Reading a minibinder's interface with a MarR regulator

The target is a MarR family transcriptional regulator from Actinomycetes, possibly a single domain of the full protein. Its binding site is mostly helical, with nonpolar side chains such as tryptophan, leucine and valine lying among charged ones.

Target sequence: MTTSLPLWQLSCFGFAELAESVQRTHSALSQKVAAMRTAGWVQTVVGDDARTRKVMLTDQTRRVVDRLAAEWRAAEAAVADLEAGIPYPLSQVVTDIERALERQSFHDRIAEKLAEDPAWD

Starting binder, 67 residues: ESLKEAAAELLLLVAAMEGAKRAKILYRFSRKAYENAESSSSSSSLSKVLRKIFESFIDRALRIMNQ

Predicted structure:
Amino acid sequence: MTTSLPLWQLSCFGFAELAESVQRTHSALSQKVAAMRTAGWVQTVVGDDARTRKVMLTDQTRRVVDRLAAEWRAAEAAVADLEAGIPYPLSQVVTDIERALERQSFHDRIAEKLAEDPAWD
Amino acid sequence: ESLKEAAAELLLLVAAMEGAKRAKILYRFSRKAYENAESSSSSSSLSKVLRKIFESFIDRALRIMNQ
């Protein structure tokens, strides 16, 4: 994504492009798009390839998307202010734990400890 | 189907485009706490704090969407 042309400012999004942008699997994205479509905030259209689907913001959503973007910018600043006043910023703690679990899953960490426990035999 | 669920996804879509990195992390984490609904009764509980943060994100987004 470039800073000069955000993805939602385009008329339509390809499903694969959108899944990468929001870091979801294709299957998970399909379920979430269905919820937004039911609310009337997005719609799906057939892409240039008949096997390809695209997501388009409805006029309702397009009229307010800049306000939602401004809301996120304000939320980011508010979180930064909130976290500056505490010794352990939650966003950093969450990030560090997620990275540690990428290196070794919680499941495997438990399995290692059980292998050390005589009662597990 | 709920309007809250749809708002939650629209917020994530917009957040991906704005680079609201810290806020996005708190949003996703607070959403998980809210969805589990198995809350502590304590006002100092982390779960209670996270649910309030998520509710704030959603309530504000819904106000914008429902102009």

The binder's first helix lies against the target's Met36, Trp41, Leu68 and Trp72. Its second runs from the target's Trp72 and Glu76 toward Val94, and its third meets the target's Val64, Leu68 and Glu71. All structures and outcomes here are computed predictions, and none has been checked by experiment. Each variant mutates the binder and is compared with the working design, the best so far, initially the starting sequence.

What happens with A6I/K24E? Predicted binding is essentially unchanged, so neither mutation is kept. In the first helix, Ala6 touches the target's Ala35, Met36 and Trp41, while the branched isoleucine keeps only Trp41. The binder's position 24 grazes the target's Trp72 with either charge, which suggests that its charge matters little.

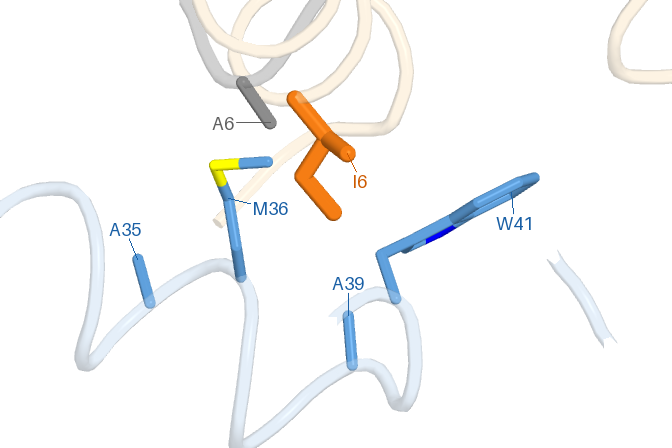
A6I near the target's Ala35, Met36 and Trp41, with the old side chain gray, the new one orange and target residues blue. The close-ups each come from a single predicted structure, whose polar contacts are dashed; the description keeps to bonds found in a majority of the models.

How does E5Y/A23Q fare? Predicted binding is much weaker, and the binder has no reliable placement. Glu5 only brushes the target's Lys32, but the binder's Ala23 nestles against the target's Trp72, Ala75 and Glu76, with a backbone hydrogen bond to Glu76. Glutamine may be too long for that space, though the tyrosine could also contribute.

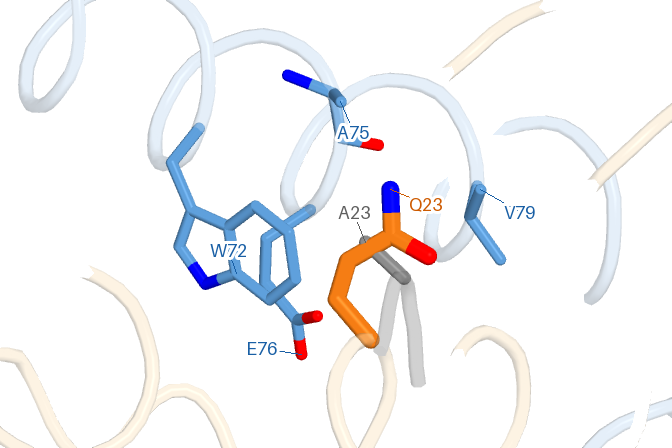
A23Q with the target's Trp72, Ala75, Glu76 and Val79.

What about L12A/R22N/I25M? This variant is predicted to bind far more weakly, with no dependable pose. The binder's Arg22 normally lies along the target's Glu76, Val79, Ala80 and Ser91 and forms a salt bridge with Glu83. Short, neutral asparagine cannot make that bridge, a plausible cause. However, methionine also replaces the binder's Ile25 against the target's Ser91 and Val94, and alanine trims the peripheral Leu12.

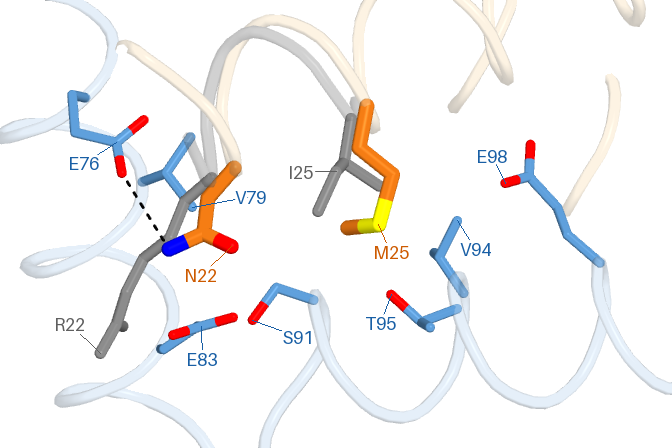
R22N and I25M with the target's Glu76, Glu83, Ser91 and Val94.

Where does L11R/F29R/R60L lead? To much weaker predicted binding and an uncertain placement. The binder's Leu11 rests on the target's Trp72, and its Phe29 on the target's Leu90 and Val94, so the arginines bring charge to nonpolar contacts. Meanwhile, leucine at 60 cannot keep the salt bridge to the target's Glu71. Any of these could be costly.

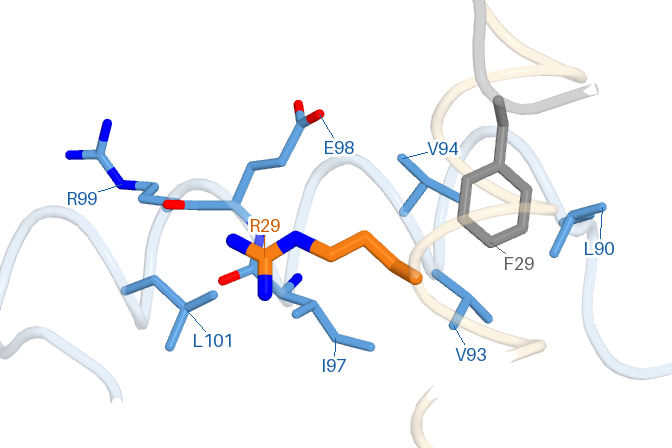
F29R, laid onto the earlier design's pose, near the target's Leu90 and Val94.

What does L13A/R22K do? Predicted binding is weaker. Lysine preserves the salt bridge to the target's Glu83 and the backbone hydrogen bond to Glu76, but no longer reaches Ala80. Alanine at 13 gives up leucine's contact with the target's Leu18. Keeping the charge is therefore not enough to protect this pair, perhaps because both mutations reduce packing.

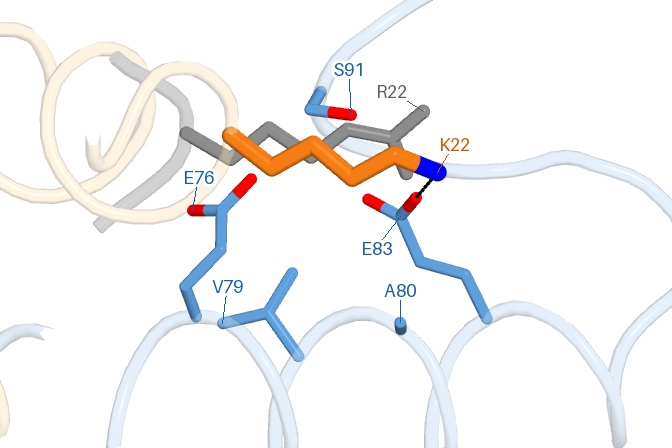
R22K with the target's Glu76, Val79, Ala80 and Glu83.

And L10A/F29L/M65R? Predicted binding becomes much weaker, and no convincing pose emerges. The binder's Leu10 and Met65 share a largely nonpolar patch around the target's Trp41, Thr61 and Leu68. Alanine would leave a gap there, and arginine would introduce a charge. Leucine at 29 also offers the target's Leu90 and Val94 less surface than phenylalanine does.

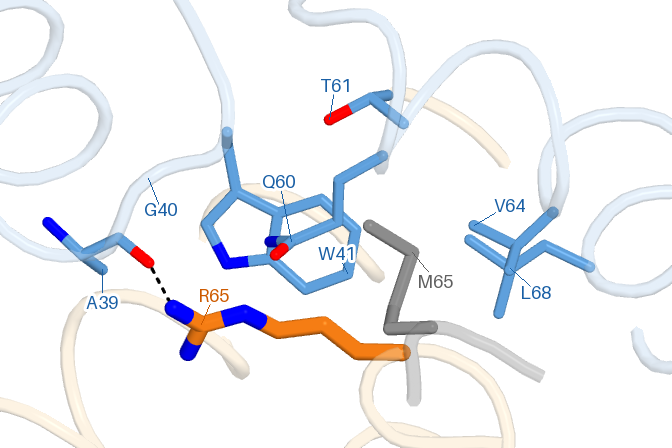
M65R with the target's Trp41, Thr61, Val64 and Leu68.

What follows from M17L/I25Y? The model predicts far weaker binding and cannot settle on a placement. The binder's Met17 touches the target's Leu7, and its Ile25 lies against the target's Ser91 and Val94. Leucine is a mild substitution, so the bulky tyrosine ring is a natural suspect, but the pair does not separate them.

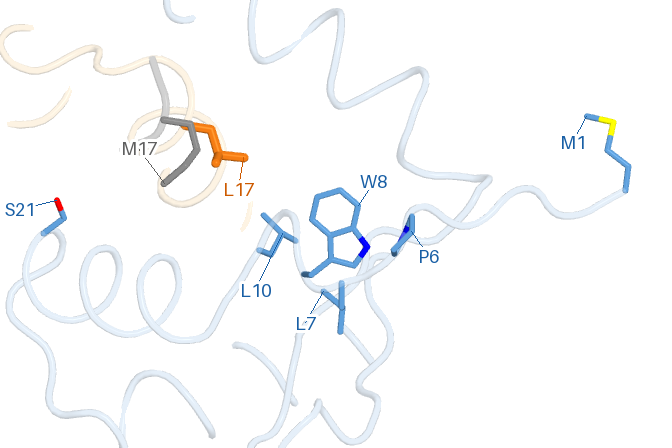
M17L near the target's Leu7 and Trp8.

How does the first helix respond to L12N/A15I? Predicted binding is much weaker. Asparagine loses leucine's faint contact with the target's Val22 and Arg24. Isoleucine still touches the target's Trp72, as Ala15 does, but the binder's Leu11 loses its backbone hydrogen bond to that tryptophan. Crowding is possible, although these modest changes hardly explain so large a drop.

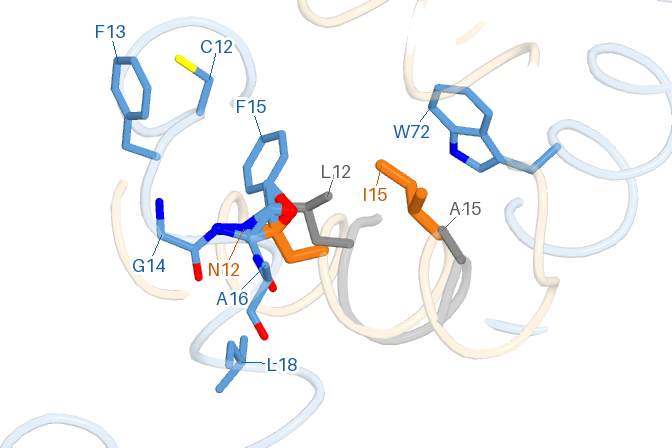
L12N and A15I with the target's Phe13, Leu18 and Trp72.

What comes of L12F/F57E/I64M? Much weaker predicted binding, without a trustworthy pose. In the third helix, Phe57 covers the target's Trp72 and Ala75, and Ile64 fits among the target's Val64, Arg67, Leu68 and Glu71. Trading an aromatic ring for a carboxylate seems the harshest change, though it comes with a more flexible residue at 64 and a larger one at 12.

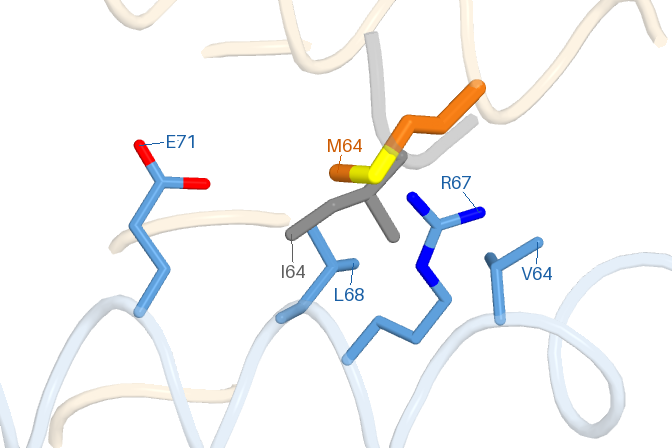
I64M with the target's Val64, Arg67, Leu68 and Glu71.

What is the effect of E5D/L10E/L12V? Predicted binding is weaker, and the binder shifts. Leu10 sat among the target's Met36, Trp41, Thr61 and Leu68, whereas the glutamate meets the target's Lys32 and pairs with Arg24. Val12 now makes a backbone hydrogen bond to the target's Trp72, and Asp5 has no steady partner. The new polar contacts apparently fail to repay the lost nonpolar packing.

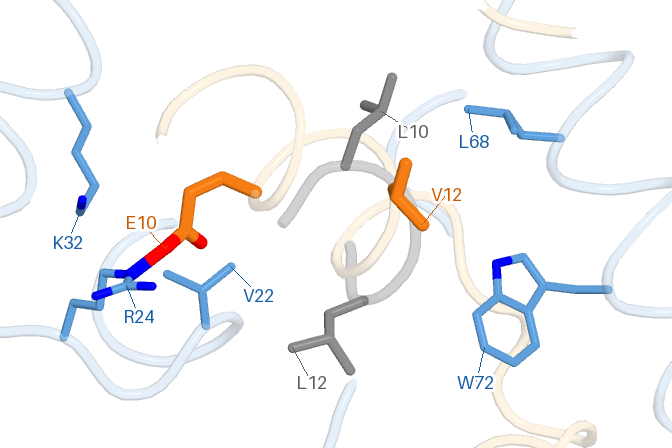
L10E and L12V, with the old binder laid onto the new pose, near the target's Arg24, Lys32, Leu68 and Trp72.

What happens with E1M/A16Y? Predicted binding is stronger, and this variant becomes the working design. At the binder's tip, Glu1 has no steady partner, while methionine settles on the target's Ala35 and Met36. Tyrosine at 16 rests against the target's Ser21, which alanine scarcely reaches. Both add packing where there was little, and either may account for the gain.

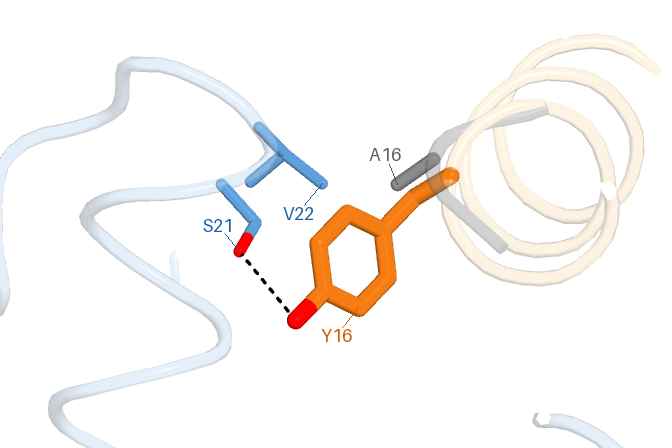
A16Y beside the target's Ser21 and Val22.

How does A6Q/M17I/A20G fare? Predicted binding is stronger, and these mutations join Met1 and Tyr16 in the working design. Alanine at 6 had come to touch only the target's Trp41; glutamine hydrogen-bonds to it and also reaches Met36 and Ala39. Isoleucine at 17 keeps the target's Phe13 but releases Leu7 and Trp8, while the binder's Tyr16 gains the target's Phe13 and Leu18.

Glycine at 20 gives up alanine's contact with the target's Trp72, and the backbone hydrogen bond to that ring passes from the binder's Leu11 to its Gly19. A more flexible loop may allow this, but no single mutation can be credited.

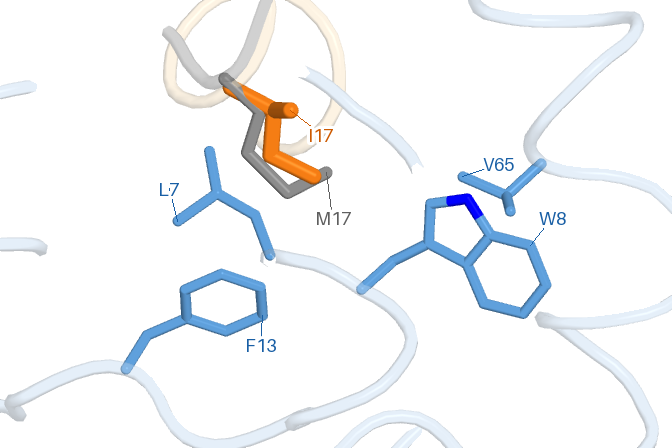
M17I with the target's Leu7, Trp8 and Phe13.

What about R28W/R60D/A61F? Predicted binding is far weaker, with no reliable pose. Aspartate at 60 would replace a salt bridge to the target's Glu71 with repulsion. The binder's Arg28 only skims the target's Gln23 and Val94, and its Ala61 the target's Leu68, but light contact need not mean room for a large ring.

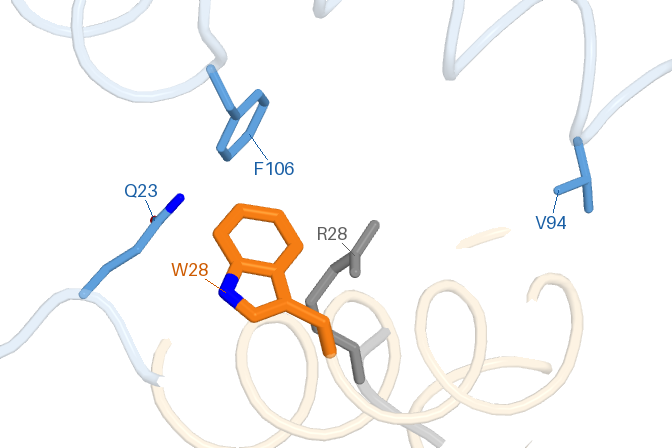
R28W near the target's Gln23, Val94 and Phe106.

Where does L12F/Y16V take the design? Toward weaker predicted binding. Phenylalanine retains leucine's contact with the target's Val22 and adds Arg24. Valine at 16 touches the target's Ser21 and Val22 but loses Phe13 and Leu18. The tyrosine's reach to those nonpolar residues may be worth more than the added contacts.

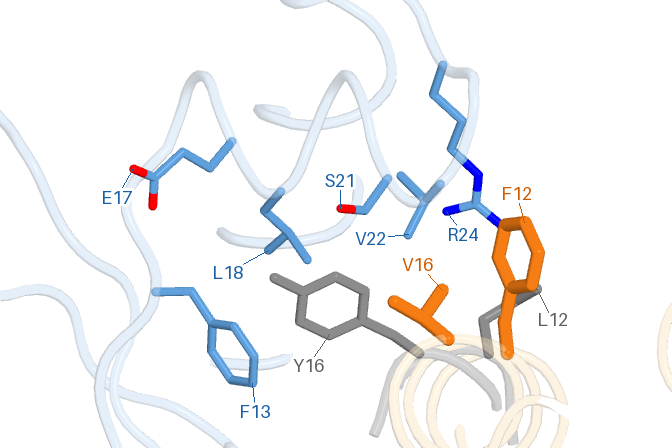
Y16V and L12F with the target's Phe13, Leu18, Ser21, Val22 and Arg24.

What does A23G/F29A/A61R do? It makes predicted binding much weaker and leaves the placement unresolved. Glycine removes the methyl group that faces the target's Trp72 and Glu76, and may loosen the second helix. Alanine at 29 removes the ring on the target's Val94, while arginine at 61 brings bulk and charge near the target's Leu68. Their separate costs are unknown.

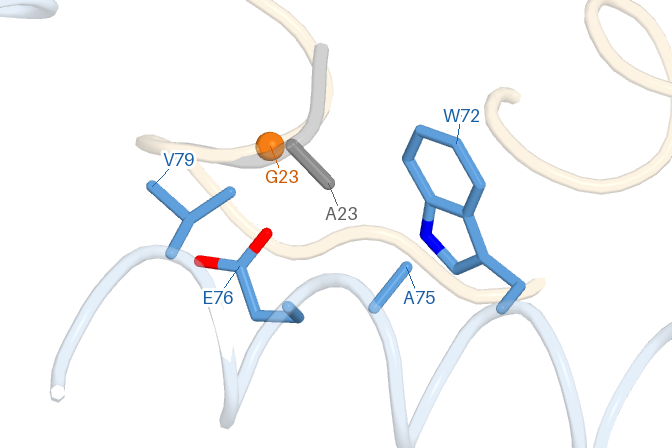
A23G with the target's Trp72, Ala75, Glu76 and Val79.

And Y16A/G20A, which restores two starting residues? Predicted binding is weaker. Alanine at 16 keeps the target's Phe13 but loses Leu18 and Ser21. Alanine at 20 touches the target's Trp72 and Glu76, and the backbone hydrogen bond to Trp72 returns from the binder's Gly19 to its Leu11. At least one of the binder's Tyr16 and Gly20 therefore seems useful, and Y16V points toward the tyrosine without isolating it.

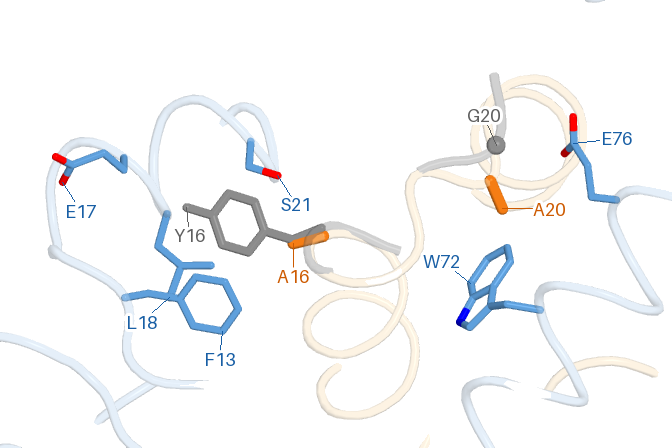
Y16A and G20A with the target's Phe13, Leu18, Ser21, Trp72 and Glu76.

What results from E9Y/K21L/Q67R? The variant is predicted to bind more weakly. Tyrosine keeps glutamate's packing against the target's Lys32 and Met36 but loses the salt bridge to Arg24. Leucine at 21 drops a hydrogen bond to the target's Thr95, and arginine at 67 drops one to the target's Arg67, whose charge it now shares. Each mutation thus removes a polar interaction.

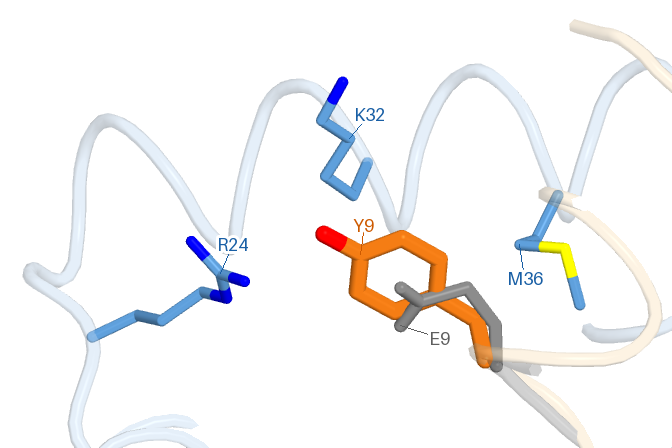
E9Y with the target's Arg24, Lys32 and Met36.

How does E9H/R60F compare? Predicted binding is weaker. Histidine still touches the target's Lys32 and Met36, and phenylalanine the target's Glu71, but the salt bridges to Arg24 and Glu71 are gone. A new backbone hydrogen bond from the binder's Ala61 to the target's Glu71 does not appear to compensate, suggesting that charge matters at one or both positions.

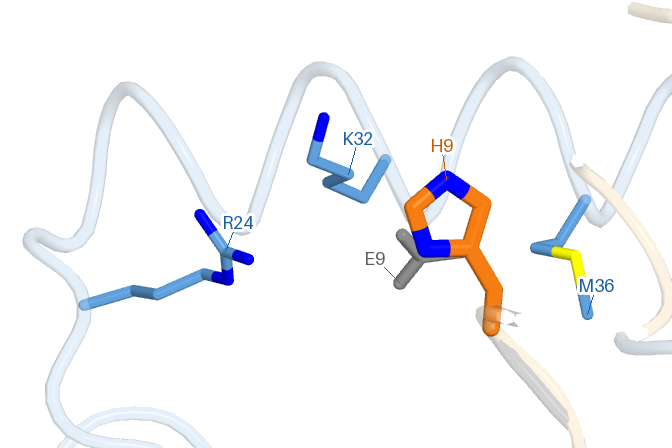
E9H with the target's Arg24, Lys32 and Met36.

The best design overall carries E1M/A6Q/Y16 in place of Ala16/M17I/A20G. Its predicted binding is much stronger than that of the start, and its interface is modelled with confidence.

Final sequence: MSLKEQAAELLLLVAYIEGGKRAKILYRFSRKAYENAESSSSSSSLSKVLRKIFESFIDRALRIMNQ

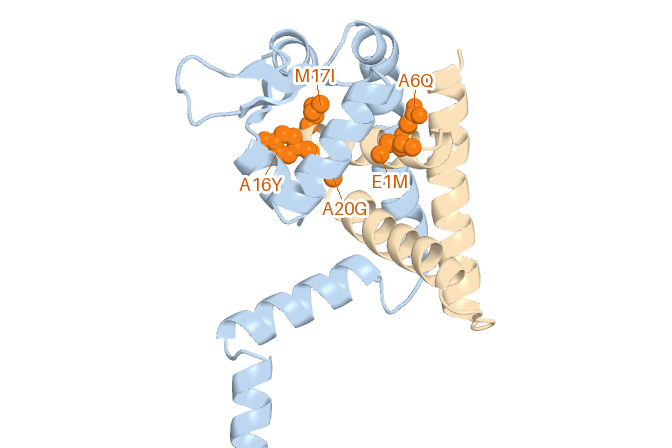
The final complex, with the target pale blue, the binder pale orange and side chains that differ from the start as orange spheres.

So what does this target want? Because the mutations came in groups, each preference is an inference. The predictions favor nonpolar packing: the binder's Leu10 and Met65 at the target's Trp41, Phe57 at Trp72, Ile64 at Leu68, and Ile25 and Phe29 at Val94. Beside the target's Trp72, they favor alanine at binder positions 15 and 23, with a flexible Gly20 nearby. They also favor complementary charges, pairing the binder's Glu9 with the target's Arg24, Arg22 with Glu76 and Glu83, and Arg60 with Glu71.

The modelled gains come with extended coverage along the first helix: the binder's Met1 on the target's Ala35 and Met36, Gln6 hydrogen-bonded to Trp41, and Tyr16 and Ile17 against Phe13. The predictions argue against putting charge into the nonpolar patches, shrinking the side chains that fill them, crowding the alanines beside the target's Trp72, or trading salt bridges for packing alone.